# A minibinder for a PAS domain protein from Emcibacter

The surface this binder covers is a largely hydrophobic patch of leucine, isoleucine, proline and phenylalanine, bordered by charged side chains. It belongs to a PAS domain-containing protein from Emcibacter, possibly shown here as a single domain.

Target sequence: MRETQKLKYTSYRKISDQEVPADHPVRLFADHWRKLRGDRPIPARQDFSPINVPVLLPYLVVLELTETDDGPDLHTRLEGEYMISLTGRSNMGASARHVMEEDGYFARLQEARETLGNGEAQFAEIEALDHKNKTHKLLRGVFPFVLDGDRKGQIFIVVGENGMSL

The starting binder has 83 residues and four helices: MTLLERLKALQDRLEAVRAADPGDLEAQFAVIREMVELLKSSDNFDEADEDDLDEFLEALMFSGSPELRRAVIDYYERREADQ

Computed backbone of the complex, before any changes:
């Protein structure tokens, strides 16, 4: 049995970016992401530098779409401390296939393929239980970045409490 | 050893600790604290591999540790002041 993440979604509702309040980490990263993108369909990963948005780094998780002998996978390249506080563990370097329940793995893989394929950021309002079974109402954004063009890329996931303001 | 070589050795230890038990945050933070102290004590700003060092330091800002992130920023500030 895999050792699973301790963040369990109890509801999920897709929202538009207009529903994300100003000063929320998701809004702030969306603004930064659009600036990096400019006129291109998807921004290049090399144009992102953490020194330009240090206040957002706690709320980021970076997953990289990879090809393995067992098929596509997502590897956690970077993980901020807010997510660690929710899950109670560090998944840095971990394979989604190995550490997630099957439904969560396929959901993350589909999410990555959709956003990398169409260049559209995705936004959601979620309720989730953290590793201590405390309920959090969260806003979540997913943003694509390309490494080499084509189908290689990363997704940046931004999560923050509903109603928070940086 | 250079600052970069020392940091890479600590990163290897951190990755090993994380792989052994991703939930053992205490062990992970102990290695991170060693990185923080190394950065705080480093006064050698004339590294031969400065481009590689800078790339590594940027990655450390994503470490999941606000203390390590601050230490990297402070190191950059001290290096700038030494110029």
């Amino acid at each position: 049995m895999r050792e699973t993440q301790k963040l369990k979604y109890t509801s999920y509702r897709k929202i538009s970016d207009q529903e994300v309040p100003a000063d929320h980490p998701v809004r702030l990263f969306a603004d930064h992401w659009r600036k990096l993108r400019g006129d291109r369909p998807i921004p290049a990963r090399q144009d992102f530098s953490p020194i330009n948005v240090p206040v957002l780094l706690p709320y980021l998780v970076v997953l990289e779409l990879t090809e393995t002998d067992d098929g596509p996978d997502l590897h956690t390249r970077l993980e901020g401390e807010y997510m660690i506080s929710l899950t109670g563990r560090s998944n840095m370097g971990a394979s989604a296939r190995h550490v997630m329940e099957e439904d969560g793995y396929f959901a993350r893989l589909q999410e990555a393929r959709e956003t990398l394929g169409n260049g559209e950021a995705q936004f959601a309002e979620i309720e989730a239980l953290d590793h201590k079974n405390k309920t959090h109402k969260l806003l979540r954004g997913v943003f694509p970045f390309v490494l080499d063009g084509d189908r290689k890329g990363q997704i940046f996931i931004v999560v923050g409490e509903n109603g928070m303001s940086l | 050893m250079t600052l970069l070589e020392r940091l890479k050795a600590l990163q290897d230890r951190l990755e090993a600790v994380r792989a052994a038990d991703p939930g053992d945050l205490e062990a992970q933070f102990a290695v991170i604290r060693e990185m923080v102290e190394l950065l705080k004590s480093s006064d050698n700003f004339d590294e031969a591999d400065e481009d590689d060092l800078d790339e590594f330091l940027e990655a450390l800002m994503f470490s999941g540790s606000p203390e390590l992130r601050r230490a990297v920023i402070d190191y950059y500030e001290r290096r700038e002041a030494d110029q």

All structures and binding outcomes here are computed, not measured. Each mutant is built from the running best, initially the starting binder, and compared with it. Mutated residues are always the binder's.

## Gln61 and Gly62

Met61 rests on target Ile51 and Leu57, and Phe62 sits among target Phe48, Pro50, Leu57, Leu60 and Leu78. Would glutamine in place of Met61 and glycine in place of Phe62 give a better binder?

No, a far worse one is predicted, with no reliable placement on the target. Removing the ring and making its neighbor polar probably strips the interface of its hydrophobic center.

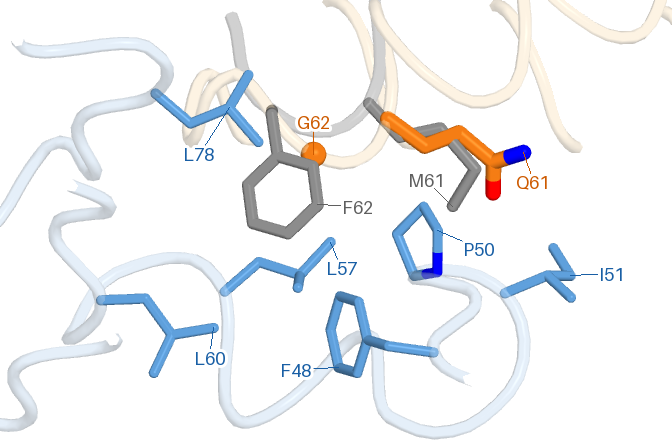
Mutations to Gln61 and Gly62, overlaid on the earlier pose near target Phe48, Ile51 and Leu57, with old side chains gray, new ones orange and target residues blue. Dashes in these pictures mark polar contacts in a single prediction; the text follows the consensus of the predictions, so the two can differ.

## Asp26, Asn63, Glu73 and Arg83

Glu26 and Gln83 have no lasting target contact, while Ser63 grazes target Glu79 and Ile73 grazes target Ile51. Is binding better or worse with aspartate in place of Glu26, asparagine in place of Ser63, glutamate in place of Ile73 and arginine in place of Gln83?

Worse, by prediction, and the binding position becomes uncertain. A charge beside hydrophobic target Ile51 may be costly, though any of the four could contribute.

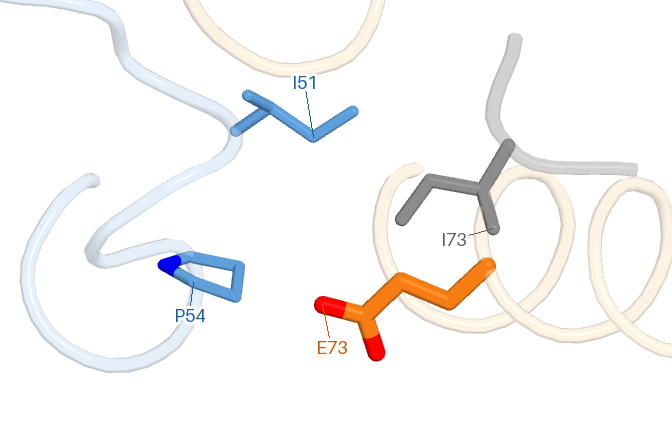
The mutation to Glu73 near target Ile51 and Pro54.

## Tyr18, Phe25, Trp61 and Trp62

Arg18 hydrogen-bonds to target Ser90 and touches target Met92, Leu25 meets target Ile84 and Arg89, and Met61 and Phe62 cover the hydrophobic patch. Does binding improve with tyrosine in place of Arg18, phenylalanine in place of Leu25 and tryptophan in place of both Met61 and Phe62?

No, predicted binding is much worse, and no convincing complex emerges. Adjacent tryptophans may be too bulky for the patch.

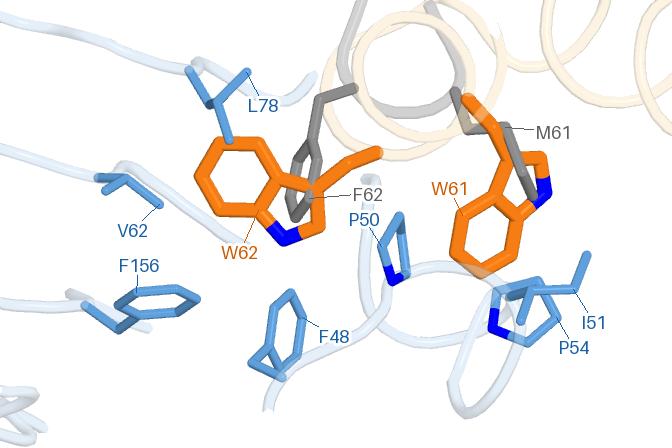
Mutations to Trp61 and Trp62, overlaid on the earlier pose near target Phe48, Pro50 and Leu78.

## Pro25, Leu28, Phe61 and Leu73

Leu25 and Met61 lie against the target, whereas Gln28 and Ile73 only brush target Ser90 and Ile51, respectively. Would proline in place of Leu25, leucine in place of Gln28, phenylalanine in place of Met61 and leucine in place of Ile73 be worth ordering?

No, this is predicted to be a far poorer binder, without a dependable pose. Proline may disturb the second helix, and a rigid ring may fit less well than flexible methionine.

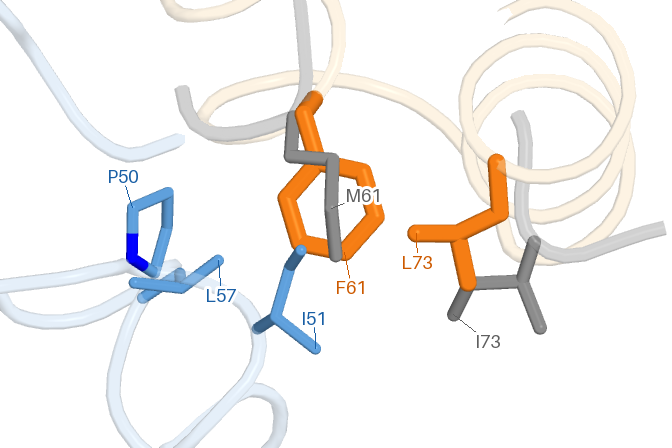
Mutations to Phe61 and Leu73 near target Pro50, Ile51 and Leu57.

## Tyr22, Gln25, His62 and Gly63

Pro22 meets target Arg89 and the backbone of target Ser90; Leu25 and Phe62 make nonpolar contacts, and Ser63 skims target Glu79. Which way does binding go with tyrosine in place of Pro22, glutamine in place of Leu25, histidine in place of Phe62 and glycine in place of Ser63?

It is predicted to be far worse, with no clear docking position. Histidine keeps a ring but is polar, which probably suits the surrounding leucines poorly.

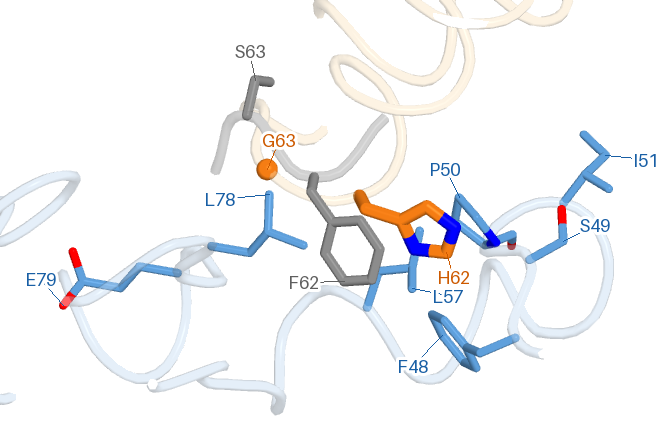
Mutations to His62 and Gly63, overlaid on the earlier pose near target Phe48, Leu57 and Glu79.

## Arg62 and Ala73

Phe62 occupies the hydrophobic patch, and Ile73 lightly touches target Ile51. Do arginine in place of Phe62 and alanine in place of Ile73 improve binding?

No, modelled binding falls sharply and the pose is unresolved. Burying a charge among nonpolar side chains is a likely cost.

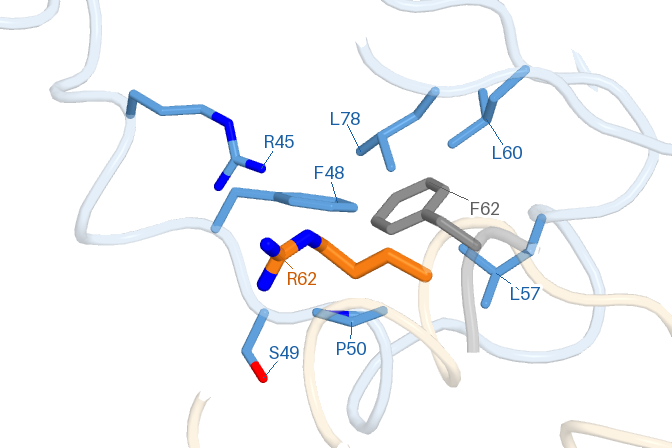
The mutation to Arg62, overlaid on the earlier pose near target Phe48, Leu60 and Leu78.

## Thr65 and Tyr80

Ser65, in a loop, grazes target Glu81, and Glu80, on the fourth helix, has no stable contact. Would threonine in place of Ser65 and tyrosine in place of Glu80 give a better binder?

Yes, a far better one is predicted, and it becomes the running best. Thr65 still grazes target Glu81, and Tyr80 just reaches target Ile51. The binder shifts: Glu58 gains a salt bridge to target Arg45 and contact with target Leu78, Phe62 reaches target Val62, and Arg18 leaves target Ser90 and Met92. The gain may come from this reseating, which cannot be assigned to either mutation alone.

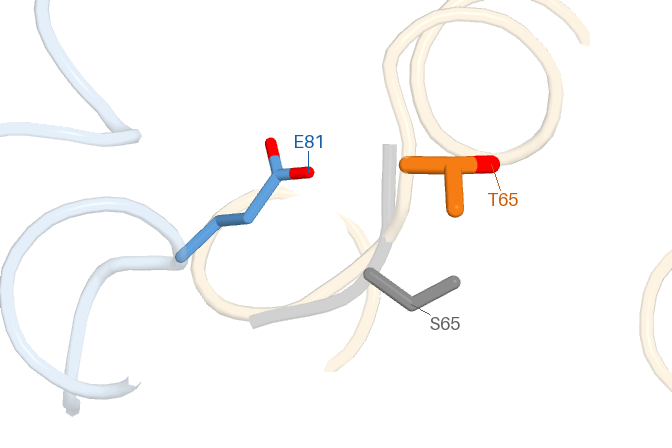
The mutation to Thr65 beside target Glu81.

## Ile62 and Lys65

Phe62 now also lies against target Glu79 and Gly80, with a backbone hydrogen bond to target Glu81, which Thr65 brushes. Is binding better or worse with isoleucine in place of Phe62 and lysine in place of Thr65?

Far worse, in the prediction, with no trustworthy pose. Lysine could in principle pair with the glutamate, but branched isoleucine probably cannot fill the space of a flat ring.

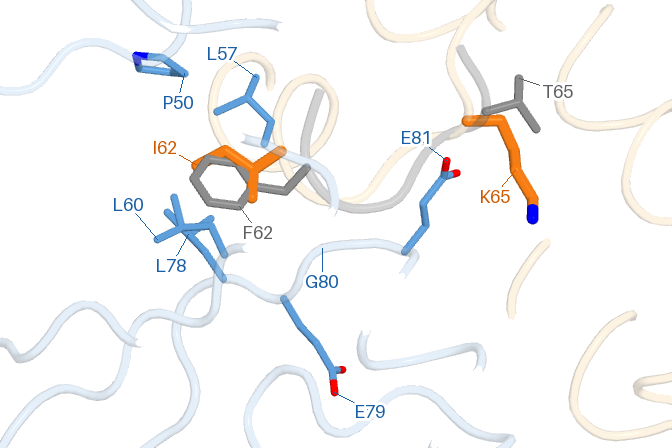
Mutations to Ile62 and Lys65 near target Leu57, Leu78 and Glu81.

## His59 and Ile68

Ala59 makes slight contact with target Leu78 and Met92, and Leu68 has no steady partner on the target. Do histidine in place of Ala59 and isoleucine in place of Leu68 improve binding?

Yes, predicted binding improves, and both are carried forward. His59 settles against those two residues and hydrogen-bonds to the backbone of target Arg77. Ile68 stays out of contact, and Phe62 loses target Val62. The histidine's contacts might help, but its effect is not isolated.

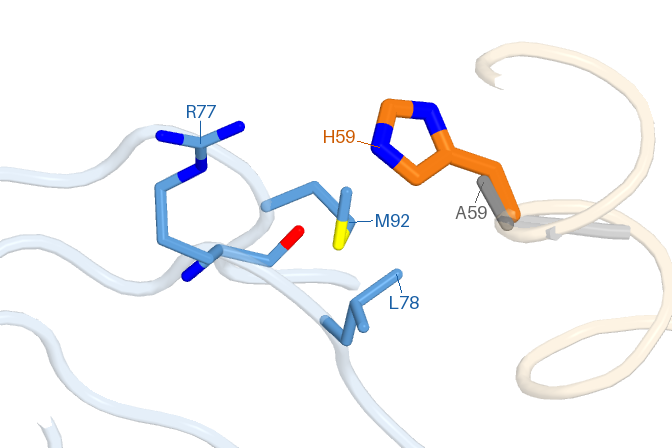
The mutation to His59 near target Arg77, Leu78 and Met92.

## Thr63 and Tyr69

Ser63 skims target Glu79, Gly80, Glu81 and Ile84, while Arg69 rests on target Pro58 and forms a salt bridge with target Glu81. Would threonine in place of Ser63 and tyrosine in place of Arg69 make a better binder?

No, a much weaker one is expected, and it cannot be placed reliably. Tyrosine cannot supply the salt bridge, and threonine may crowd a close approach.

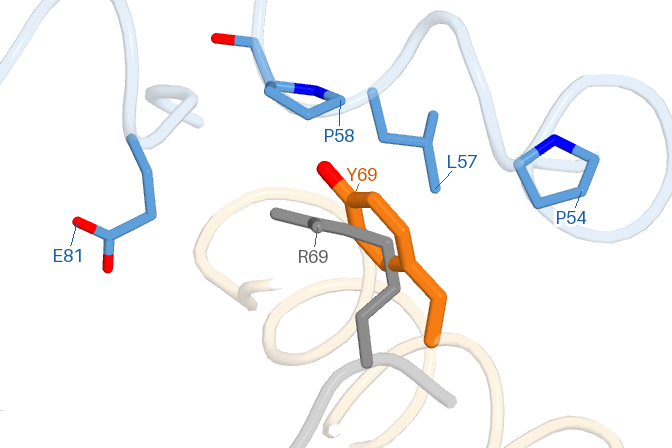
The mutation to Tyr69 near target Pro58 and Glu81.

## Gln61 and Val62

Met61 now covers target Pro50 and Ile51, with Phe62 still in the hydrophobic patch. Do glutamine in place of Met61 and valine in place of Phe62 leave binding better or worse?

Far worse, as computed, with no settled pose. Valine is nonpolar but small, so the pair probably leaves the patch poorly covered.

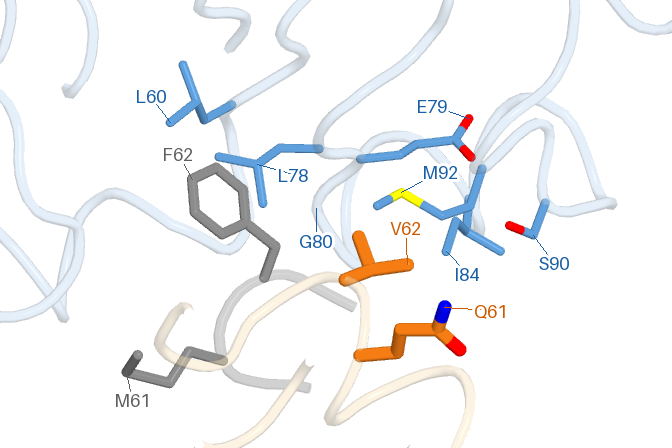
Mutations to Gln61 and Val62, with target Leu60, Leu78 and Ile84.

## Arg63, Asp64, Glu76 and Phe80

Ser63 and Gly64 both graze target Glu81, while Tyr76 and Tyr80 now lean on target Ile51. Does binding improve with arginine in place of Ser63, aspartate in place of Gly64, glutamate in place of Tyr76 and phenylalanine in place of Tyr80?

No, predicted binding drops steeply, leaving the arrangement uncertain. Asp64 may repel target Glu81, and Glu76 takes a ring away from target Ile51.

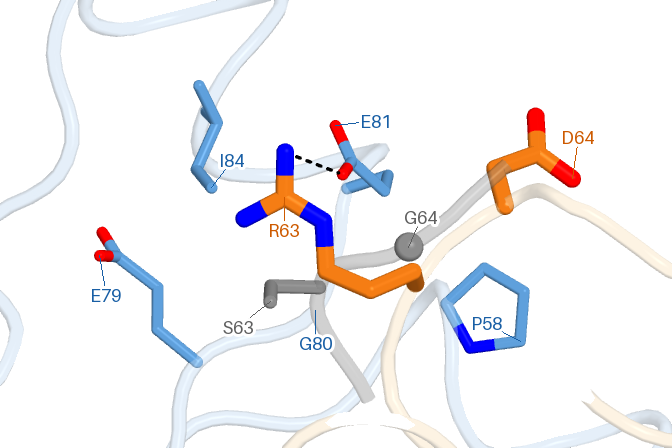
Mutations to Arg63 and Asp64 near target Glu79, Gly80 and Glu81.

## Asp26, Lys29, Ala59 and Glu66

Glu26 and Phe29 have no lasting target contact, His59 meets target Arg77, Leu78 and Met92, and Pro66 brushes target Glu81. Would aspartate in place of Glu26, lysine in place of Phe29, alanine in place of His59 and glutamate in place of Pro66 give a better binder?

Yes, a better one is predicted, and it becomes the running best. Asp26 and Lys29 remain out of contact, Glu66 grazes target Glu81, and Ala59 gives up the hydrogen bond, keeping only slight contacts. These changes do not explain the gain, but they suggest the histidine is dispensable.

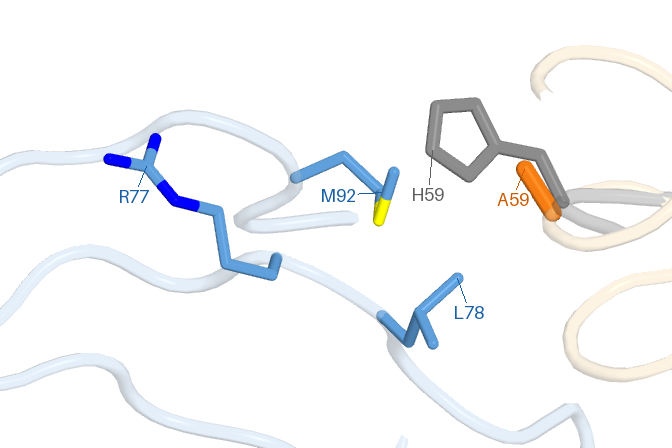
The mutation to Ala59 near target Arg77, Leu78 and Met92.

## Lys58, Tyr59, Arg66 and Val69

Glu58 and Arg69 form salt bridges with target Arg45 and Glu81, respectively, while Ala59 and Glu66 touch the target lightly. Is binding better or worse with lysine in place of Glu58, tyrosine in place of Ala59, arginine in place of Glu66 and valine in place of Arg69?

Far worse, by prediction. The binder shifts, with Arg66 taking over the bridge to target Glu81 and hydrogen-bonding to target Tyr59. Val69 meets target Pro54 and Leu57, Lys58 meets target Ile51, and the binder's Tyr59 finds no steady partner. Although Arg18 and Pro22 regain target Ser90, the bridge to target Arg45 is gone and Phe62 loses target Leu57, Leu60 and Glu79. Those losses probably outweigh the new contacts.

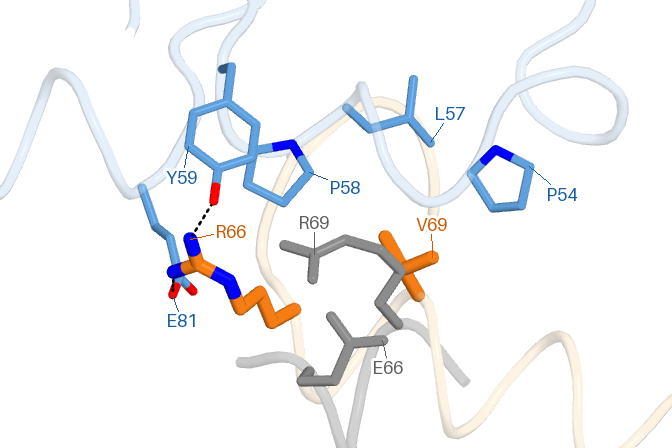
Mutations to Arg66 and Val69 near target Pro54, Pro58 and Glu81.

## Thr55 and Ile62

Glu55 has no stable target contact, and Phe62 remains in the hydrophobic patch. Do threonine in place of Glu55 and isoleucine in place of Phe62 improve binding?

No, predicted binding is far worse, without a credible pose. Since Glu55 is outside the interface, losing the phenylalanine ring is the likelier cause.

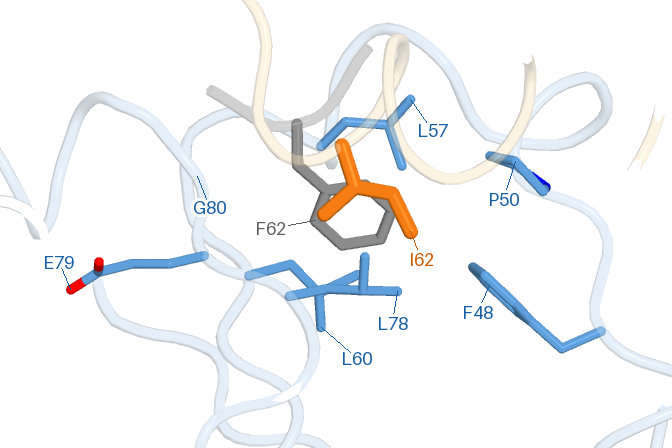
The mutation to Ile62 near target Phe48, Leu57, Leu60 and Leu78.

## What this target wants from a binder

The best design overall carries Asp26, Lys29, Thr65, Glu66, Ile68 and Tyr80. It has a confidently modelled interface and is predicted to bind far better than the starting binder.

Its sequence is: MTLLERLKALQDRLEAVRAADPGDLDAQKAVIREMVELLKSSDNFDEADEDDLDEFLEALMFSGTEEIRRAVIDYYERRYADQ

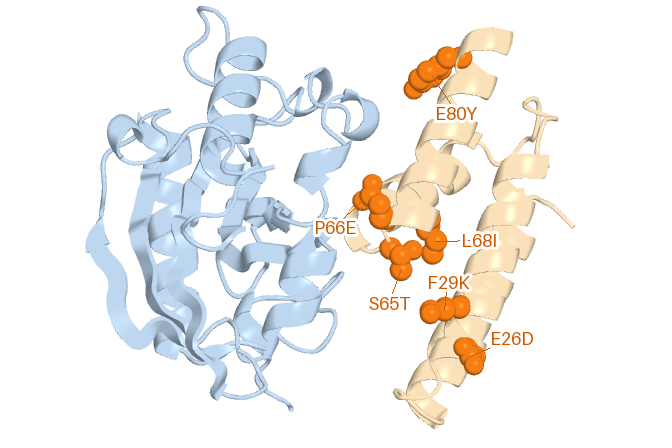
The final complex, with the target pale blue, the binder pale orange and side chains that differ from the start as orange spheres.

The predictions favor phenylalanine at binder position 62, against target Phe48, Leu57, Leu60 and Leu78. Every mutant replacing it fares far worse, though each carries other mutations too. Around it, they favor nonpolar cover: Met61 on target Pro50 and Ile51, Ile73 on target Pro54, and Tyr76 and Tyr80 on target Ile51. At the edges, they favor acidic Glu58 facing target Arg45 and basic Arg69 facing target Glu81.

The predictions argue against polar or charged side chains on the hydrophobic patch, smaller or bulkier substitutes for Phe62, and trading its packing and the existing salt bridges for new peripheral contacts.